User: The target is a fungal-type protein kinase domain-containing protein from Agaricomycetes.

Target sequence: MAEWPLHVTQSFNSAAASDPAGTDSSVLYGPYTRLLCNLFSFDGPYEVLPQYQIQGDSINVTTIFVIELQRRPVFWMEVNPSASFRFSSKRKEADSQMRKRVADMRVNLAIPVLHGVSAFGTRLCFYRYDARSQELTPHRILAHPTLVTEFAPTDNWNCDLLQADGAQRLKQVVEEVKEMCSQIQPLA

Starting minibinder: MKERFKIKRGDIEFDLDVYSMDPKGEAYYAYARSSRGNVYEVTFFKDVGHLQVFNAQDEEVAKMKVKDASKLKTQEKVAKYFAKVLEKLE

Co-folded model of the target and the binder:
């Protein structure tokens, strides 16, 4: 059982009930906003920026959340419809979007490691970009030019936000982000 | 399975992490850094000789057919071939 406040868990369950086919990630906009504001408290120095990406992807509705400290990105999350997970093309697109987001954000990082999360519904994949090495993990999802195959070294989306291991891993990543952020000099 | 190689091409040294992505050795991925500070990702499907290179901005900077791809039977030979391709992009 994940240890979230009850109102967070109930929000996710209500969203899932409202879209049982799992085709509309916009039902998760509210639950993820509530979750991220729980993780990055309103009374802290962080800004939670829900950025809705309808016009950038007419086929897939991806919801993007960016957390900023002093107007620079420190963490992000991209939420895709849960029903899309079963399609290899959608997993490849999600990987490509995460990689493009890193390319955009890497020019203005506040901290040496940028953590991000790709989600299909509540199923999570953790991305890590180290600016010192310029290494991004997990590695790129390979797509064979003529066969529909998909190669990953492990299950990239291998835990769930509403299960104990996914919840704990997300909390741990957020604490690592906060630790790095605490080393930034405060504004006068 | 991941293997790390340092390969010198002329004035340029490449530091490559090469991954065999399937048990039959038909798909490879590499993360590569050059001594000039450039970063690349390389994808290679040996069965069809298809090789692509992406830069740090996630842009495709090379796409090619690899002649005699079946001759690249080890990760070391694959890594040496990648370094040869990447040298041309420097």
């Amino acid at each position: 059982m994940a240890e979230w406040p009850l109102h967070v868990t109930q929000s996710f369950n209500s969203a899932a009930a409202s879209d049982p086919a799992g085709t509309d990630s916009s039902v998760l906009y509210g639950p993820y906003t509530r979750l991220l504001c729980n993780l990055f408290s309103f009374d802290g120095p962080y800004e939670v920026l829900p950025q809705y990406q309808i016009q950038g992807d007419s086929i897939n509705v991806t919801t993007i959340f960016v957390i900023e400290l002093q107007r620079r990105p420190v963490f992000w999350m991209e939420v895709n419809p849960s029903a899309s997970f079963r399609f290899s093309s959608k997993r490849k697109e999600a990987d490509s979007q995460m990689r493009k987001r890193v390319a955009d954000m890497r020019v203005n990082l506040a901290i040496p490691v940028l953590h991000g999360v790709s989600a299909f519904g509540t199923r999570l994949c953790f991305y890590r970009y180290d600016a010192r090495s310029q290494e991004l993990t997990p590695h790129r999802i390979l797509a064979h030019p003529t066969l529909v195959t998909e190669f990953a070294p492990t299950d990239n989306w291998n835990c769930d936000l509403l299960q104990a291991d996914g919840a704990q891993r997300l909390k741990q990543v957020v604490e690592e982000v906060k630790e790095m952020c605490s080393q930034i000099q405060p504004l006068a | 399975m991941k293997e790390r190689f340092k390969i010198k091409r002329g004035d340029i040294e490449f530091d490559l992490d090469v991954y065999s992505m399937d048990p039959k050795g038909e798909a490879y991925y590499a993360y590569a850094r050059s001594s000039r500070g450039n970063v690349y990702e390389v994808t290679f499907f040996k069965d069809v000789g298809h090789l692509q290179v992406f830069n740090a901005q996630d842009e495709e900077v090379a796409k090619m057919k690899v002649k005699d791809a079946s001759k690249l039977k080890t990760q070391e030979k694959v890594a040496k071939y990648f370094a040869k391709v990447l040298e041309k992009l420097e």

Reply: All structures and binding outcomes here are computed by a model rather than measured.

User: Is V to Q at position 39, with F to L at 54, affinity-enhancing, affinity-reducing or neutral?

Reply: Affinity-reducing, as predicted. Q39 adds a hydrogen bond to target Q134, but binder Y31 loses its bonds to the backbone of target Q134 and E135. L54 still meets target R140, though without an aromatic face. The starting design remains the reference.

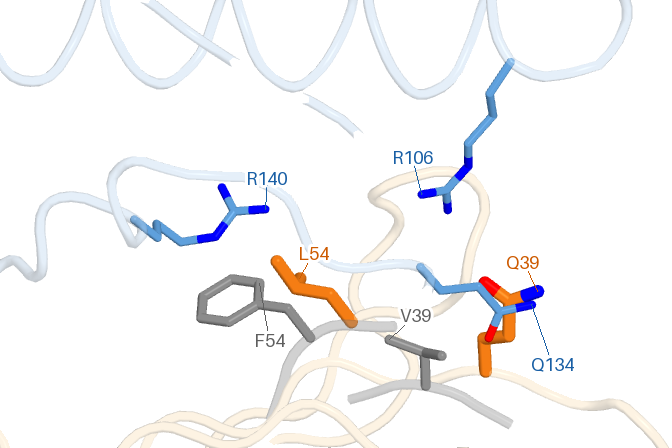
V to Q at 39 and F to L at 54 near target R106, Q134 and R140, with old side chains gray, new ones orange and target residues blue. Each close-up shows one of several predicted models, with close polar atoms joined by dashes; the description keeps to bonds found in a majority of the models.

User: Would you expect V to A at position 39, with F to W at 54, to loosen the binder's hold?

Reply: No, the modelled hold tightens, making this the reference. Tryptophan offers target R140 a broader ring, a good partner for arginine's flat guanidinium. A39 still touches target Q134, whose hydrogen bond to binder Y31 gives way to one with the binder's G37 backbone.

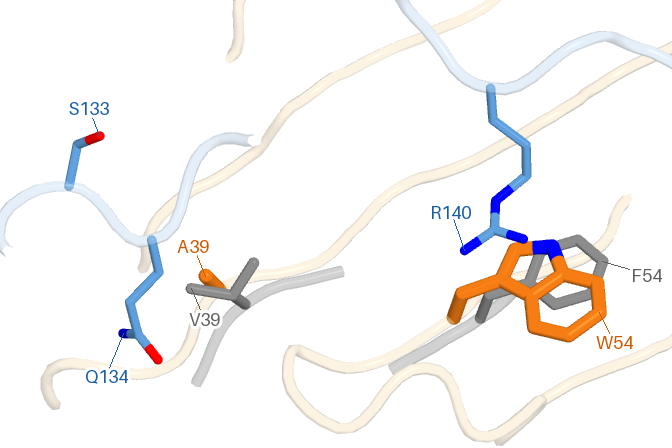
V to A at 39 and F to W at 54, near target Q134 and R140.

User: Does A to L at position 27, with Y to F at 31, bind more tightly than the reference?

Reply: Yes, it is predicted to, and both replacements carry forward. Leucine brings more hydrophobic surface to target F151. F31 gives up a hydrogen bond to the target's S133 backbone but still lies against Q134 and E135, so the hydroxyl seems dispensable.

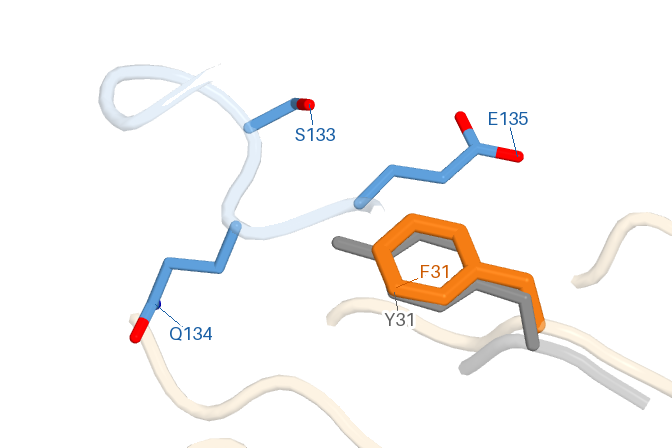
Y to F at 31, beside target S133, Q134 and E135.

User: Does Y to S at position 19, with F to L at 45, compromise binding?

Reply: No, it roughly matches the reference in prediction and is not kept. S19 only grazes target H139, which tyrosine rested against. L45 keeps target L142 and H144 but loses A143, P145 and F151. These losses cost surprisingly little.

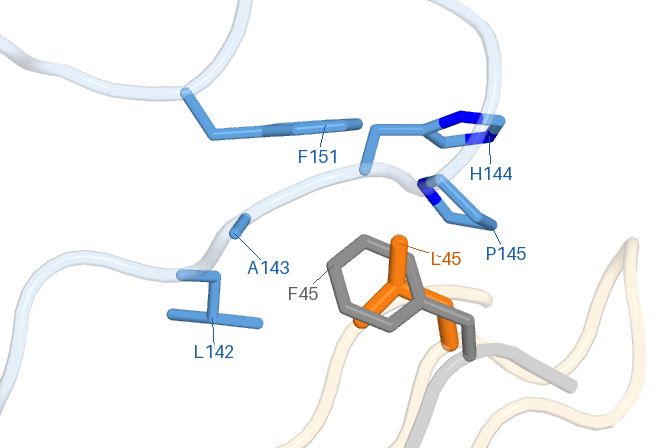
F to L at 45, with target L142 through P145 and F151.

User: How would you describe the impact of F to L at position 31, R to E at 33 and E to D at 41?

Reply: Strongly negative, by prediction, so the reference stands. L31 loses target Q134, while E33 trades contact with target S133 for a hydrogen bond to Q134. The shorter D41 keeps the salt bridge to target R140 but not R99. This variant cannot apportion the blame.

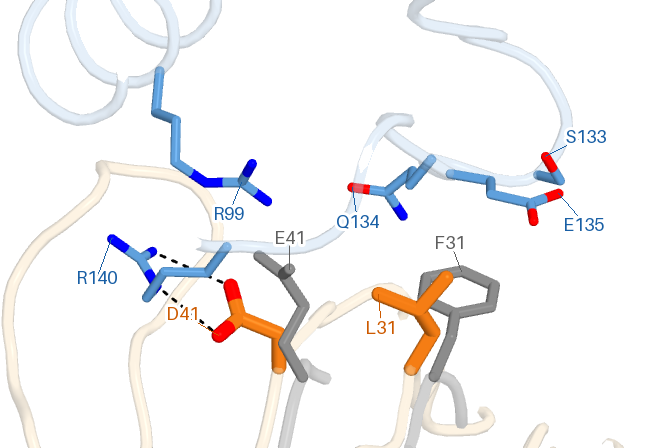
E to D at 41 and F to L at 31, near target R99, Q134, E135 and R140.

User: What is your best estimate for F to H at position 31, R to H at 33 and A to D at 56?

Reply: Binding weakens greatly by this estimate, and the variant is dropped. H31 hydrogen-bonds to the target's Q134 backbone, H33 gives up target S133, and D56 leaves Q134 for a salt bridge with target R106. The new polar bonds apparently cannot make up for losing phenylalanine, arginine or both.

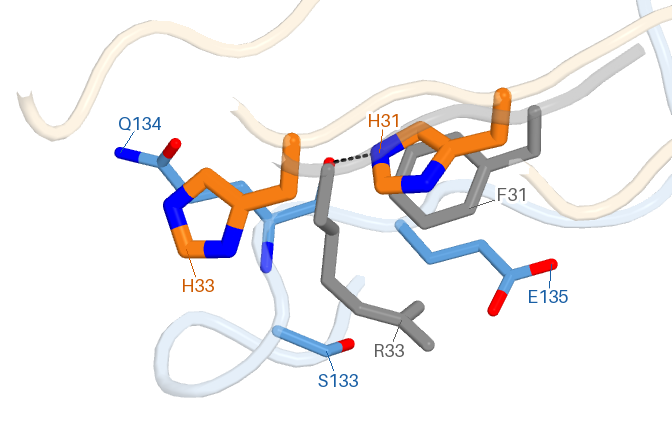
F to H at 31 and R to H at 33, beside target S133, Q134 and E135.

User: How would you classify Y to L at position 19, with A to E at 56?

Reply: Neutral in prediction, so the reference stays. L19 has little contact with target H139. Where alanine simply touched target Q134, E56 hydrogen-bonds to it and forms a salt bridge with R106. An acid seems tolerable here, pointing the previous loss toward positions 31 and 33.

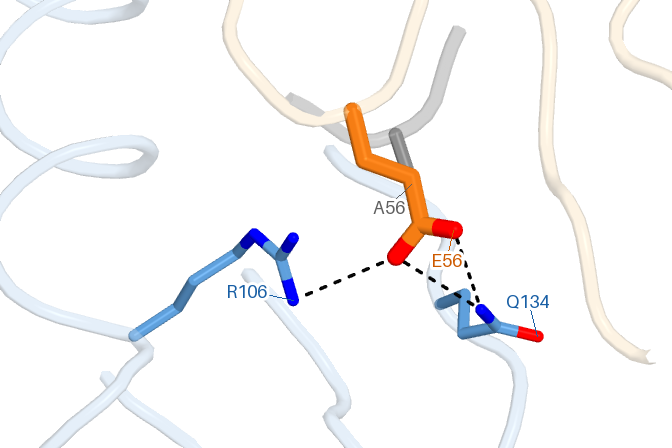
A to E at 56, with target R106 and Q134.

User: Would F to L at position 31, A to G at 39 and E to A at 41 loosen the hold?

Reply: Yes, the predicted hold loosens sharply, and none is kept. The binder cannot be placed reliably, so its new contacts are unknown. Trimming the side chains that meet target Q134 and E135, while removing the acid that pairs with R99 and R140, plausibly strips away too much.

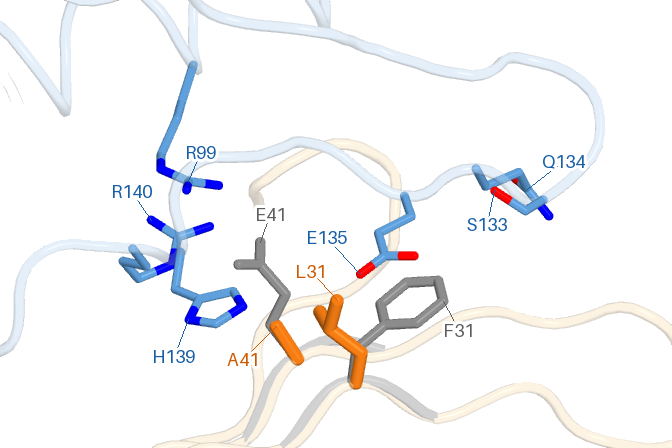
F to L at 31 and E to A at 41, overlaid on the earlier pose near target R99, Q134, E135 and R140.

User: Does Y to W at position 29, with H to Y at 50 and D to N at 58, bind more tightly?

Reply: No, predicted binding is far weaker, and the reference holds. W29 still meets target H139, and Y50 still meets P145. N58 turns a salt bridge with target R140 into a hydrogen bond, and binder E41 stops leaning against that arginine. Lost charge or poorly fitting larger rings could be responsible.

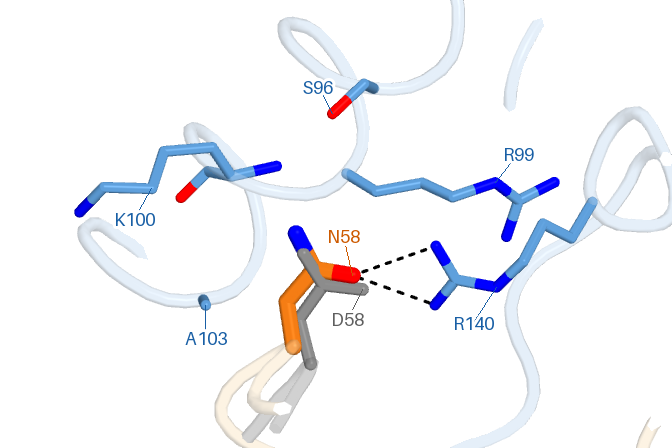
D to N at 58, near target R99, K100 and R140.

User: Do Y to W at position 19, Q to N at 57 and D to N at 58 compromise binding?

Reply: No, they are a predicted improvement and give the new reference. W19 sets a larger ring against target H139, and N57 hydrogen-bonds to target R106, which glutamine only brushed. N58 again swaps its salt bridge for a hydrogen bond, so the previous loss more likely involves position 29 or 50.

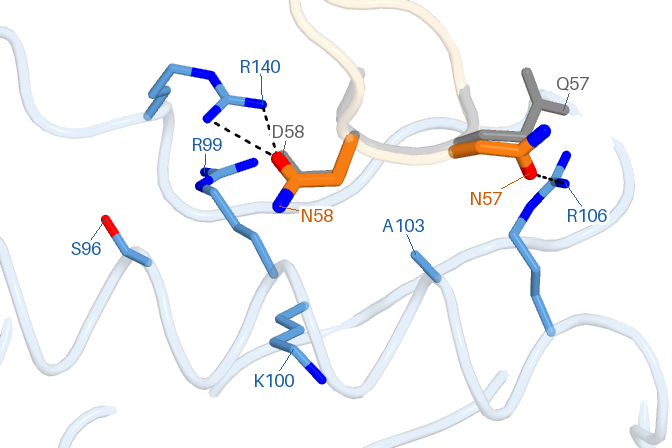
D to N at 58 and Q to N at 57, near target R99, R106 and R140.

User: What impact does G to Y at position 37, with E to D at 41, have?

Reply: Negligible, most likely, in the model, and neither is kept. Position 37 bonds to target Q134 through its backbone, which tyrosine preserves. D41 again holds target R140 and loses R99. That tolerance suggests the earlier drop with D41 owed more to L31 or E33.

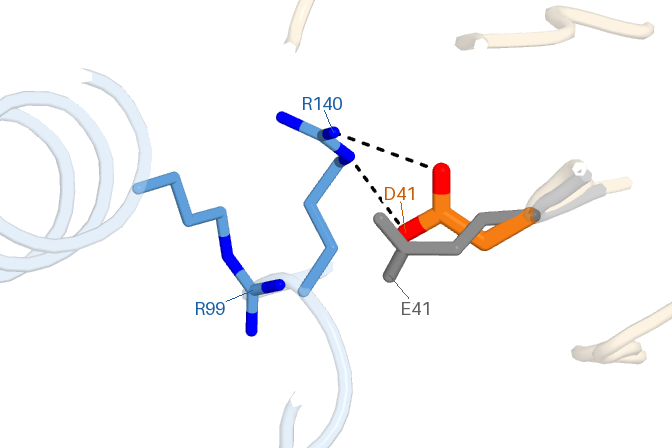
E to D at 41, with target R99 and R140.

User: Do M to E at position 21, L to V at 27 and Y to F at 28 strengthen, weaken or preserve binding?

Reply: They strengthen it by this estimate, and the variant becomes the reference. Methionine only skimmed the target, whereas E21 hydrogen-bonds to its H139 and touches F151. V27 keeps target F151, and position 28 remains marginal beside L142. The glutamate is a plausible contributor, though it is not isolated.

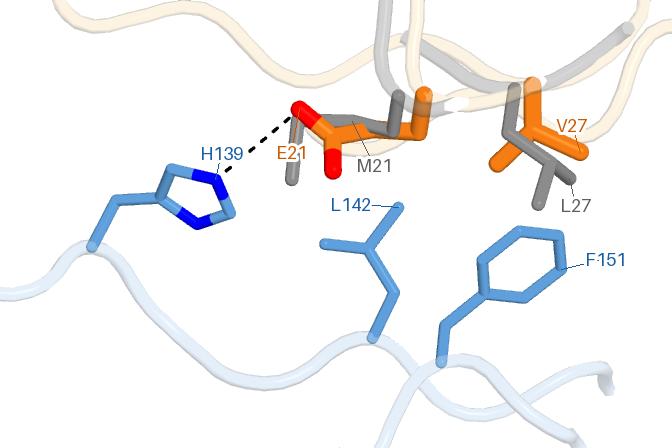
M to E at 21 and L to V at 27, near target H139, L142 and F151.

User: How would you classify E to A at position 21, Y to E at 29 and N to P at 57?

Reply: Strongly affinity-reducing, as computed, so the reference stays. A21 loses target H139 and F151, and E29 keeps only L142, without the ring that also covered H139 and R140. P57 nestles against target V102, A103, R106 and L136, but binder N58 loses its bond to R140. The weakened grip around H139 and R140 may outweigh proline's gains.

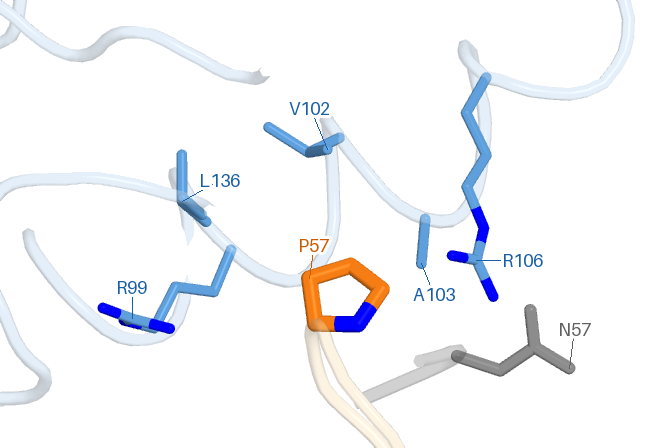
N to P at 57 near target V102, A103, R106 and L136, with the old binder overlaid on the new pose.

User: Would H to V at position 50, with K to E at 77, loosen the hold?

Reply: No, the predicted hold is about the same, and neither is adopted. Valine takes over histidine's contact with target P145, a nonpolar ring. Position 77, on the binder's helix, makes no lasting contact with either charge.

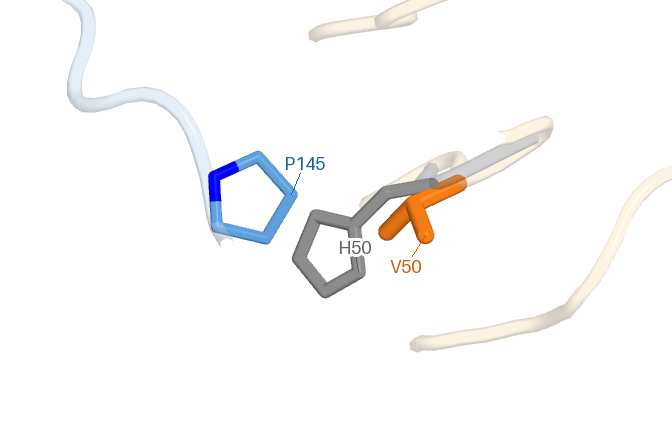
H to V at 50, beside target P145.

User: Does E to Y at position 41, with N to Q at 58, bind more tightly?

Reply: No, predicted binding is weaker. Y41 bonds to the target's Q134 and L136 backbone but forfeits the salt bridges to R99 and R140, and binder Y29 loses R140 too. Q58 retains asparagine's contacts, making the missing acid the likelier cause.

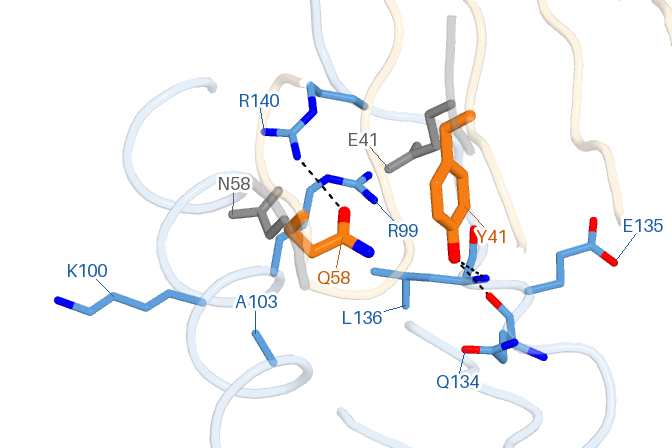
N to Q at 58 and E to Y at 41, near target R99, Q134, L136 and R140.

User: Which design is best overall, and what does this target want?

Reply: The reference that introduced E21, V27 and F28 is best, with far stronger predicted binding than the start.

Final sequence: MKERFKIKRGDIEFDLDVWSEDPKGEVFYAFARSSRGNAYEVTFFKDVGHLQVWNANNEEVAKMKVKDASKLKTQEKVAKYFAKVLEKLE

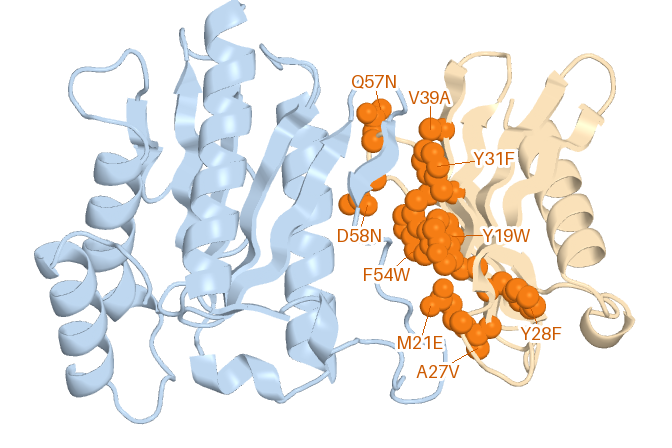
The final complex, with the target pale blue, the binder pale orange and changed side chains as orange spheres.

Although no replacement is tested alone, the predictions favor surrounding target R140 with an acid at binder position 41 and aromatic rings at Y29 and W54. Against target Q134 and E135, they favor phenylalanine at 31, a small residue at 39 and the backbone bond from 37.

The best design also meets target H139 with W19 and E21, F151 with a hydrophobic residue at 27, and R106 and R140 with asparagines at 57 and 58. Positions 45 and 50 appear to tolerate smaller nonpolar side chains.

The predictions disfavor variants that remove the acid at 41, replace Y29 or R33, or put leucine or histidine at 31. Extra hydrogen bonds or salt bridges do not reliably offset those changes.